# Fitting a minibinder to a DUF4919 protein

The surface covered by the binder was mostly helical, with nonpolar patches lying among charged side chains and a loop along one edge. It belonged to a DUF4919 domain-containing protein from Pirellulaceae, and the 63-residue binder laid two helices across it.

Target sequence: MKEEFLSLIRSPCRQTYLNARTVLLQSEQFDPYSDEINDIVDVMEDKQWDRAAKMISEASCNLLLSPRAHLLMAKVCEEQGDNERRQFEGMTAAAICEGILATGEGSQASPYLISRTMDEYDVLAFLEKELQSQSLVHEDRHIYDKITCTDGTELWFDITELYARANKFSSDN

Starting binder: MSRSERIVRFMINFLLSELRWVKRNIGNRKKVKKRLGLILSMLPLVIDIFEDLSEEEEEEEEE

All structures and outcomes here were predicted by a model, and none was measured. Each design applied replacements to the parent sequence, the best binder found so far, and was compared with it. Replacements always refer to the binder.

## Design 1: W21Y+K33V+L38A+L45F

In the binder's second helix, Leu38 rested on target Val41 and Leu72, Leu45 lay against target Ala74, Lys75, Glu78 and Arg86, and Lys33 grazed target Glu45. Trp21, in the first helix, had no steady partner.

Predicted affinity was far lower, and the model could not place the binder reliably. Shrinking one packed leucine while enlarging another may have spoiled the fit, but no single replacement could be blamed.

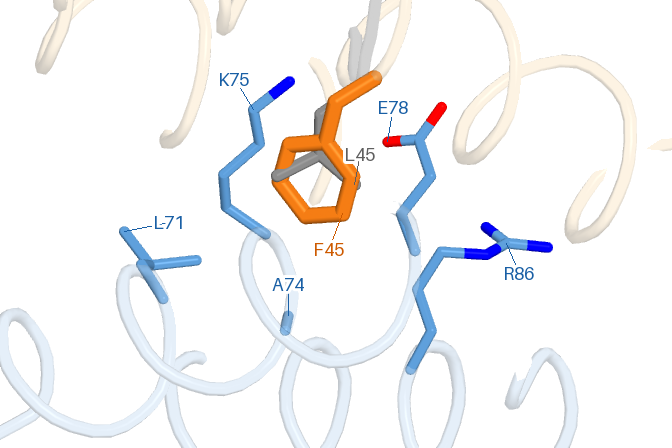
L45F beside target Leu71, Ala74, Lys75, Glu78 and Arg86, with the old side chain gray, the new one orange and target residues blue. Throughout, dashed lines are the polar contacts of just the one model drawn; the description keeps to bonds found in a majority of the models.

## Design 2: L45W

Here only Leu45 changed, in its niche among target Ala74, Lys75, Glu78 and Arg86.

The design was far inferior by the score, with no dependable binding arrangement. Tryptophan's rigid double ring was probably too large for the space that leucine filled.

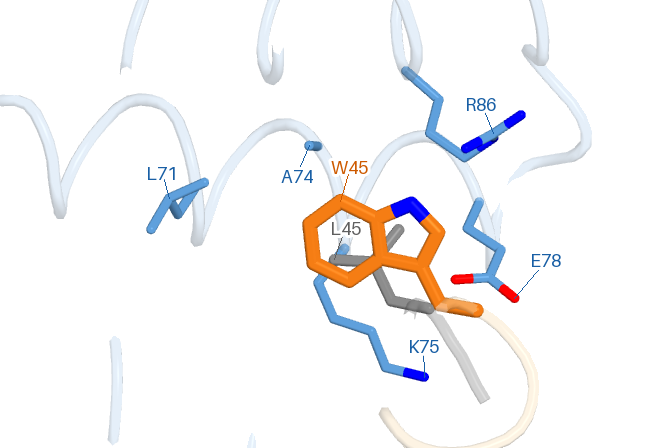
L45W with target Leu71, Ala74, Lys75, Glu78 and Arg86.

## Design 3: K33N+D48Q

Binder Lys33 brushed target Glu45, while Asp48 sat near the like-charged target Glu78.

Predicted affinity came out lower. Asn33 still brushed Glu45 and Gln48 leaned on target Arg86, but binder Arg3 lost its salt bridge to target Glu98, and Lys34 its packing on target Asp42 and Glu45. Those losses may have outweighed any relief from charge repulsion.

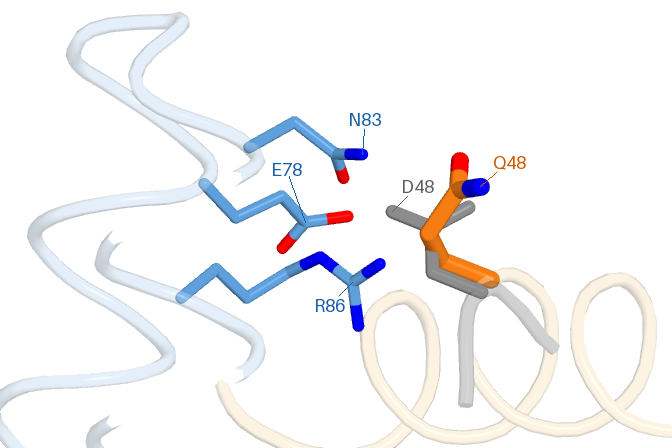
D48Q near target Glu78, Asn83 and Arg86.

## Design 4: N13L+S41W

Asn13, in the first helix, touched target Ala125 and Glu128. Ser41, in the second, had a backbone hydrogen bond with target Lys75.

By the score, this pair was far inferior, and its placement was uncertain. Tryptophan may have crowded the serine's site, although leucine's contribution could not be separated.

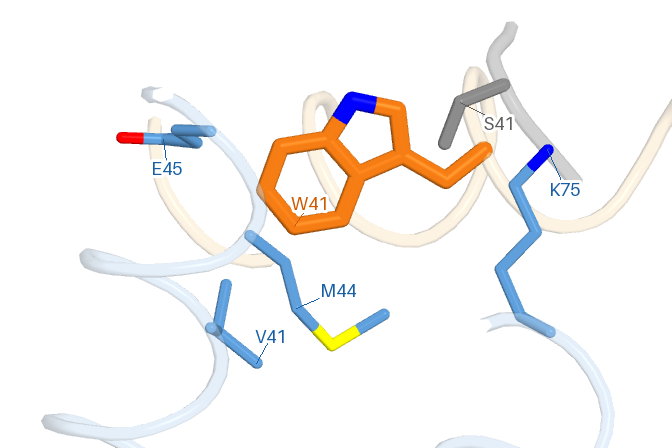
S41W among target Val41, Met44, Glu45 and Lys75.

## Design 5: K34Y

Binder Lys34 lay along target Asp42 and Glu45, forming a salt bridge with Asp42.

Tyrosine gave a much lower predicted affinity and no trustworthy complex. This acidic patch probably suited a flexible, positive side chain better than a neutral ring.

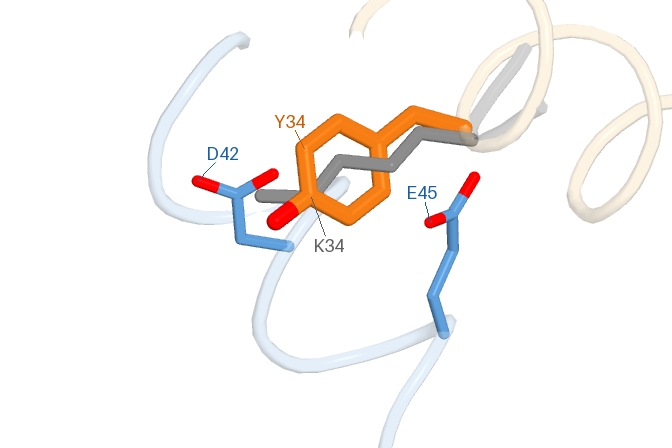
K34Y facing target Asp42 and Glu45.

## Design 6: E62K

Glu62, near the binder's C-terminus, made no lasting contact with the target.

The score was essentially unchanged, and the parent sequence stayed. Lysine also found no partner, which likely explained why reversing the charge mattered so little.

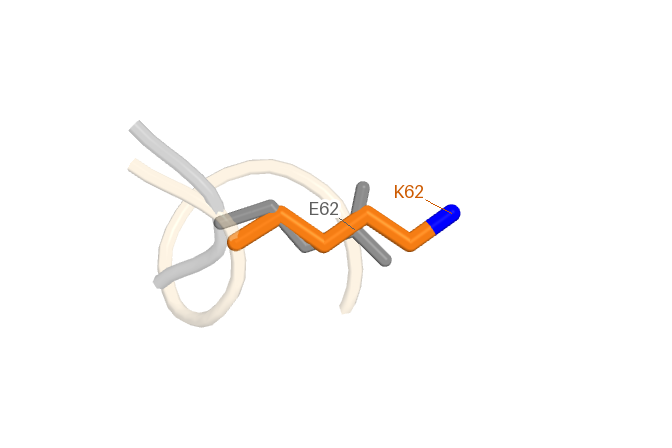
E62K, with no target residue close enough to draw.

## Design 7: L45E

This replacement put an acid in place of binder Leu45, which contacted target Ala74, Lys75, Glu78 and Arg86.

Predicted affinity was far lower, and no reliable pose emerged. Despite the positive neighbors, glutamate would have brought charge close to Glu78 and given up nonpolar packing. Together with the tryptophan result, this suggested that both size and hydrophobicity mattered here.

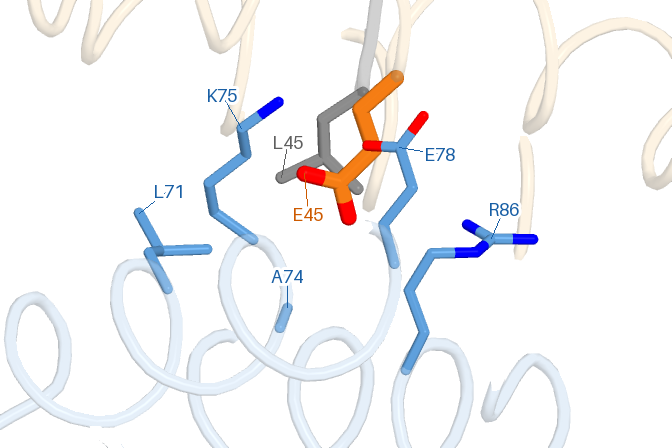
L45E amid target Leu71, Ala74, Lys75, Glu78 and Arg86.

## Design 8: R6K+M11A+N13Q+D48S

Binder Arg6 rested on target Phe126, Met11 on Leu71, and Asn13 on Ala125 and Glu128. Asp48 lay near target Glu78.

The design was about level by the score and was not kept. Lys6 formed a salt bridge with target Glu98, Gln13 retained the asparagine's partners, and Ser48 hydrogen-bonded to Glu78 and touched target Arg86. However, Ala11 scarcely reached Leu71, and binder Glu18 lost its salt bridge to target Arg68. Gains and losses may have canceled.

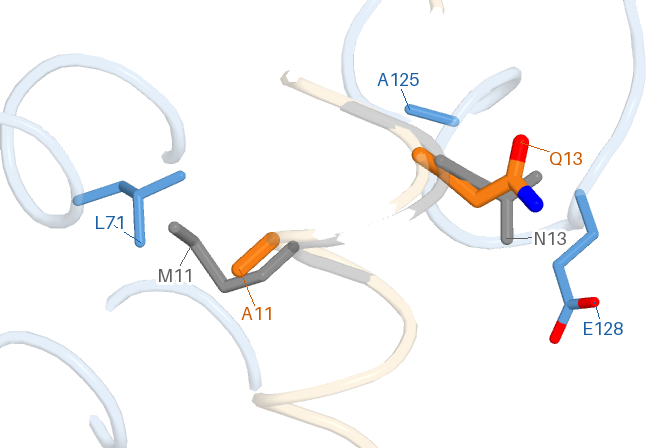
N13Q and M11A with target Leu71, Ala125 and Glu128.

## Design 9: I7V+L38F

Ile7, in the first helix, covered target Gly90 and Met91. Leu38, in the second, met target Val41 and Leu72.

Predicted affinity was higher, and this became the parent sequence. Val7 kept the same partners, while Phe38 extended its reach to target Met44 and Glu45. Binder Lys34 now formed a salt bridge with target Asp46. The ring's broader coverage was a plausible cause, though neither replacement was tested alone.

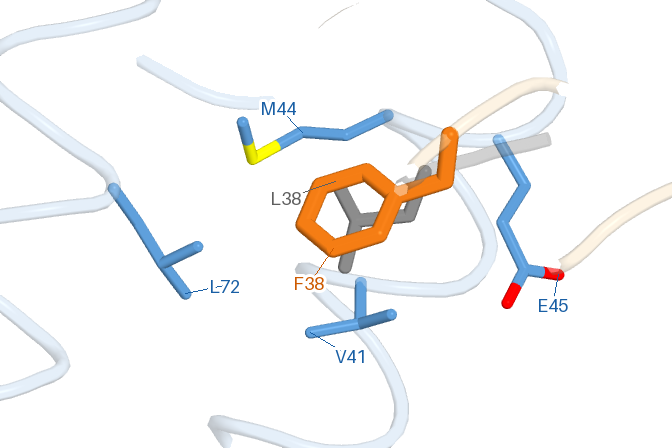
L38F against target Val41, Met44, Glu45 and Leu72.

## Design 10: F10I+D52W

Binder Phe10 was nestled among target Pro67, Leu71, Ala93, Cys97, Asp122, Ala125 and Phe126. Asp52 formed a salt bridge with target Arg86 and touched Gln87.

The result was far inferior by the score. Ile10 no longer reached Pro67, Ala93 or Ala125, and Trp52 kept only Gln87. An underfilled pocket, the missing salt bridge, or both could have been responsible.

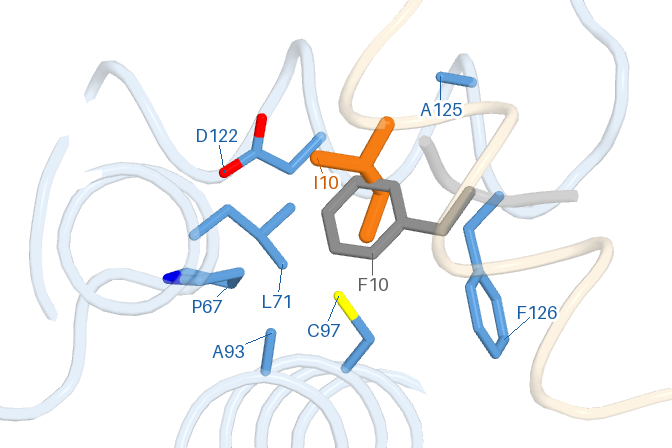
F10I among target Pro67, Leu71, Ala93, Cys97, Asp122, Ala125 and Phe126.

## Design 11: V7Q+R20I+F38W+D52E

Binder Val7 sat on target Gly90 and Met91, and Phe38 on Val41, Met44, Glu45 and Leu72. Salt bridges joined binder Arg20 to target Glu130 and binder Asp52 to target Arg86.

Predicted affinity was much lower, leaving no credible pose to inspect. A polar group on a nonpolar patch, a lost positive charge and an enlarged ring were all possible causes.

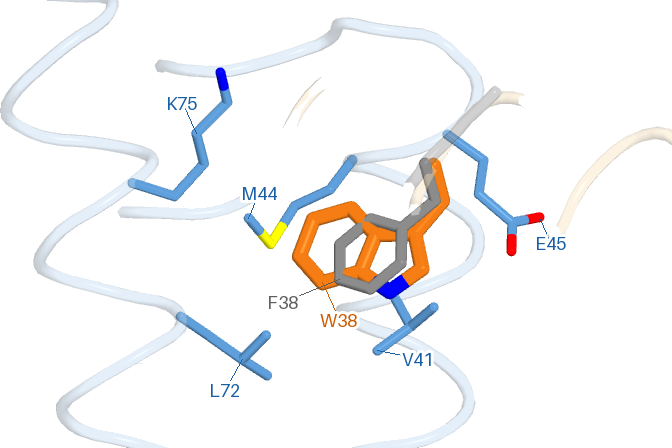
F38W beside target Val41, Met44, Glu45, Leu72 and Lys75.

## Design 12: R6F+N13M

In this parent sequence, Arg6 paired with target Glu98 and lay on Phe126, while Asn13 touched target Ala125 and Glu128.

These replacements proved far inferior by the score. Phe6 contacted target Ala94, Glu98 and Phe126 but could form no salt bridge, and Met13 kept the asparagine's partners. Binder Val7 slipped off target Met91. Nonpolar packing apparently did not make up for polar chemistry beside these acids.

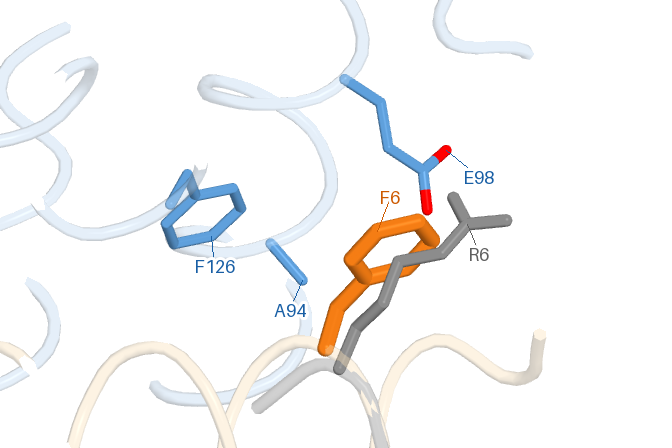
R6F with target Ala94, Glu98 and Phe126.

## Design 13: P44E

Pro44, within the binder's second helix, only skimmed target Glu78.

With glutamate, predicted affinity was higher, and the replacement was carried forward. Glu44 formed a salt bridge with target Lys75, despite lying near Glu78 and Glu79, and binder Met42 gained packing on target Leu71 and Leu72. Proline lacks the backbone NH that helices use for hydrogen bonding, so its removal may have helped alongside the new charge pair.

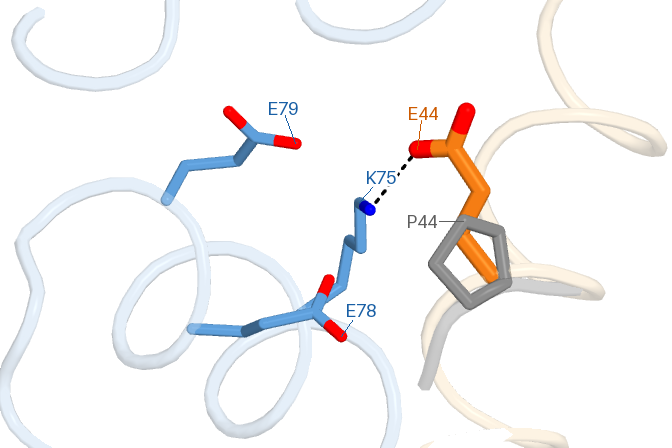
P44E near target Lys75, Glu78 and Glu79.

## Design 14: R3K+V7S+E44M+D52N

Binder Arg3 touched target Met91, and Val7 touched Gly90. Binder Glu44 and Asp52 held salt bridges to target Lys75 and Arg86 respectively, with Asp52 also hydrogen-bonded to Gln87.

The score showed this design to be far inferior. Ser7 hydrogen-bonded to the backbone of Gly90, but the other new side chains barely met the target, and both salt bridges vanished. Removing the acids probably contributed, though their effect was not isolated.

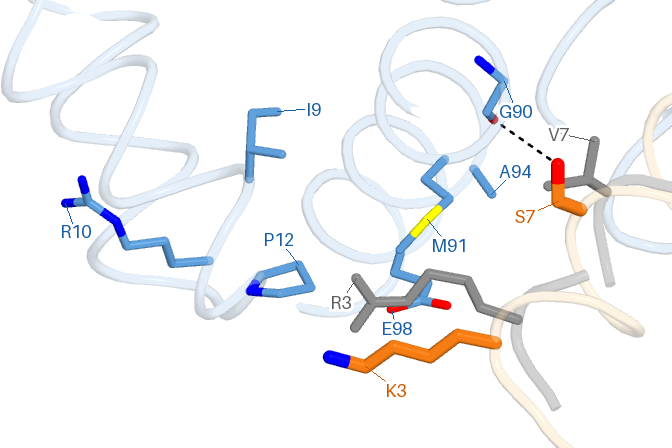
V7S and R3K near target Arg10, Gly90, Met91 and Glu98.

## Design 15: S4L+R6K+M11L+I49F

Binder Ser4 and Ile49 made only glancing contact with target Met91 and Arg86 respectively. Arg6 rested on target Phe126, and Met11 on Leu71.

This combination was superior by the score and became the parent sequence. Leu4 settled onto Met91, and Phe49 spread over target Arg86, Gln87 and Gly90. Lys6 kept Phe126 and paired with target Glu98, while Leu11 kept Leu71. Larger nonpolar groups at loosely filled sites may have helped, but the credit belonged to the whole set.

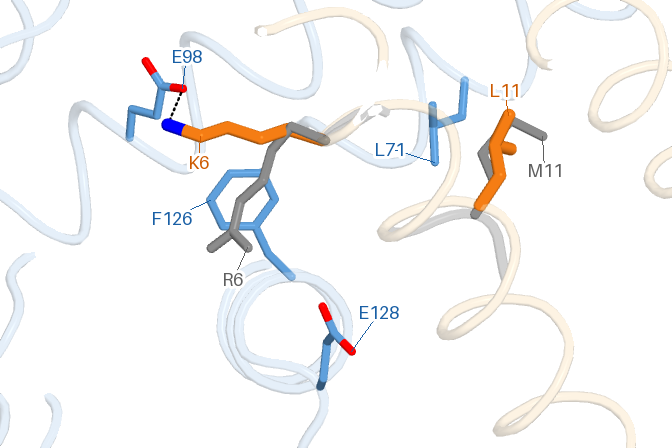
R6K and M11L with target Leu71, Glu98, Phe126 and Glu128.

## Design 16: I26L+S41D

Ile26, in the binder's loop, had no steady target contact. Ser41 had its backbone hydrogen bond with target Lys75.

Predicted affinity hardly moved, so neither replacement was retained. Leu26 stayed clear of the target. Asp41 kept the hydrogen bond, added a salt bridge to target Lys47 and packed against Trp49 and Lys75. Repulsion from nearby target Glu79 may have offset these gains.

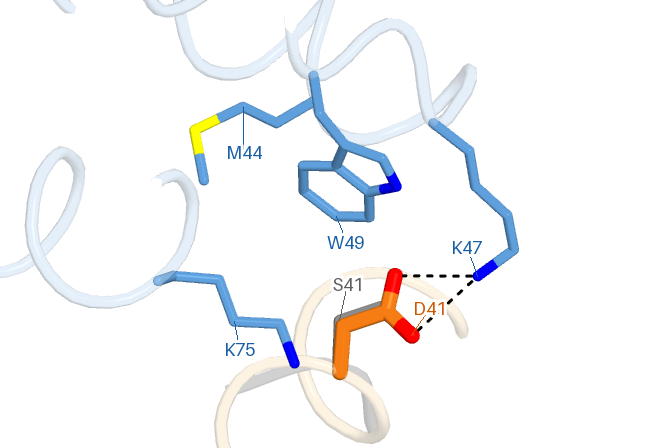
S41D beside target Met44, Lys47, Trp49 and Lys75.

## Design 17: K31S

Lys31, early in the binder's second helix, lacked a consistent target partner.

Serine was comparable by the score, and the parent sequence stood. It made no steady contact either, suggesting that this position contributed little.

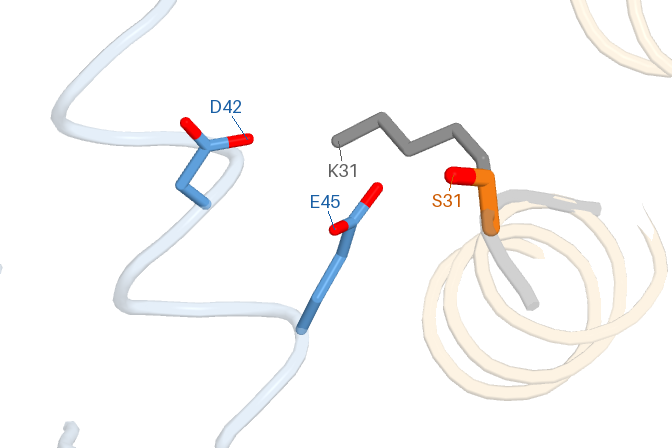
K31S with target Asp42 and Glu45.

## Design 18: L11M

This replacement restored the original methionine where binder Leu11 met target Leu71.

Predicted affinity was about the same, and leucine stayed. Met11 also packed on Leu71, and binder Met42 regained contact with it. Either nonpolar side chain seemed adequate, implying that M11L had contributed little to design 15.

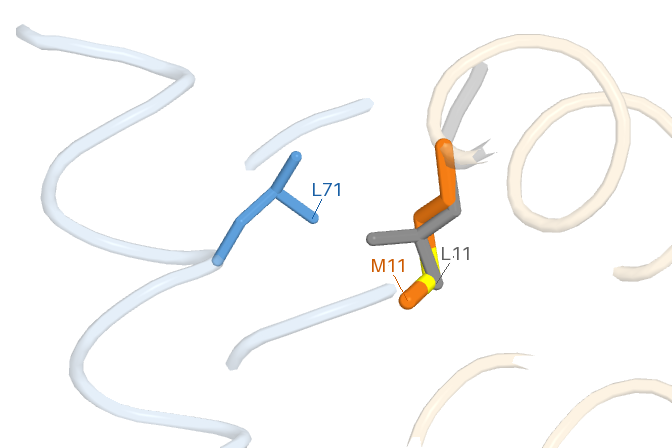
L11M against target Leu71.

## Design 19: R35Y+E44Q+L45H+D48G

Binder Arg35 and Glu44 formed salt bridges with target Glu45 and Lys75 respectively. Leu45 occupied its niche among target Ala74, Lys75, Glu78 and Arg86, while Asp48 lay against the last two.

Predicted affinity was far lower. Both salt bridges disappeared: Tyr35 touched target Val41, and Gln44 had no steady partner. His45 kept leucine's neighbors and hydrogen-bonded to Glu78, while Gly48 made little contact. Lost charge pairs, a more polar residue in the niche and glycine's tendency to loosen helices could each have contributed.

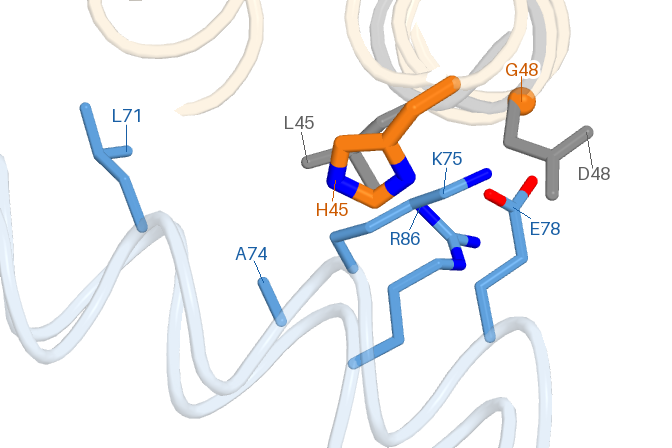
L45H and D48G with target Leu71, Ala74, Lys75, Glu78 and Arg86.

## The resulting binder

Design 15 was the best overall, carrying S4L+R6K+I7V+M11L+L38F+P44E+I49F. It was far superior to the starting binder by the score, and its interface was predicted with confidence.

Final binder: MSRLEKVVRFLINFLLSELRWVKRNIGNRKKVKKRLGFILSMLELVIDFFEDLSEEEEEEEEE

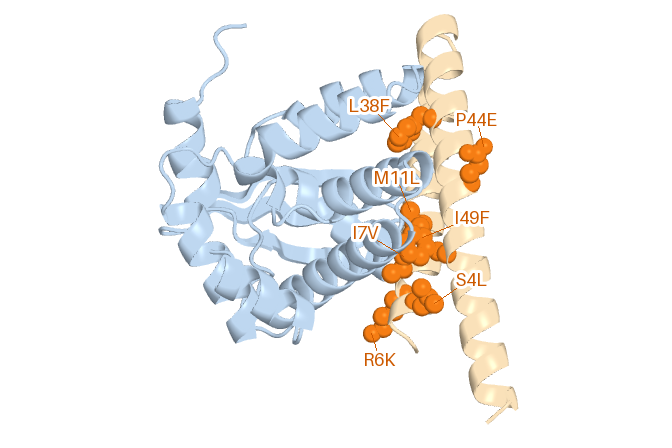
The final complex, with the target pale blue, the binder pale orange and side chains that differ from the start as orange spheres.

## What this target wants from a binder

The predictions favored a nonpolar core on both binder helices. On the first, Phe10 filled the pocket around target Leu71, Cys97 and Phe126, Leu4 and Val7 covered the patch around target Met91, and leucine or methionine suited position 11. On the second, Phe38 covered target Val41, Met44 and Leu72, Leu45 fitted beside target Ala74, and Phe49 lay over target Arg86, Gln87 and Gly90.

Around that core, they favored complementary charges. Binder Arg3 and Lys6 faced target Glu98, Arg9 faced Glu128, Arg20 faced Glu130, and Lys34 and Arg35 faced the acidic patch at Glu45 and Asp46. Binder Glu44 and Asp52 paired with target Lys75 and Arg86. Many of these preferences rested on contacts or combined replacements, so their individual worth remained uncertain.

The clearest things to avoid, each tested alone, were tryptophan or glutamate at binder position 45, tyrosine at 34 and proline at 44. Combined replacements also argued against shrinking Phe10, making position 7 polar or removing salt bridges around the rim.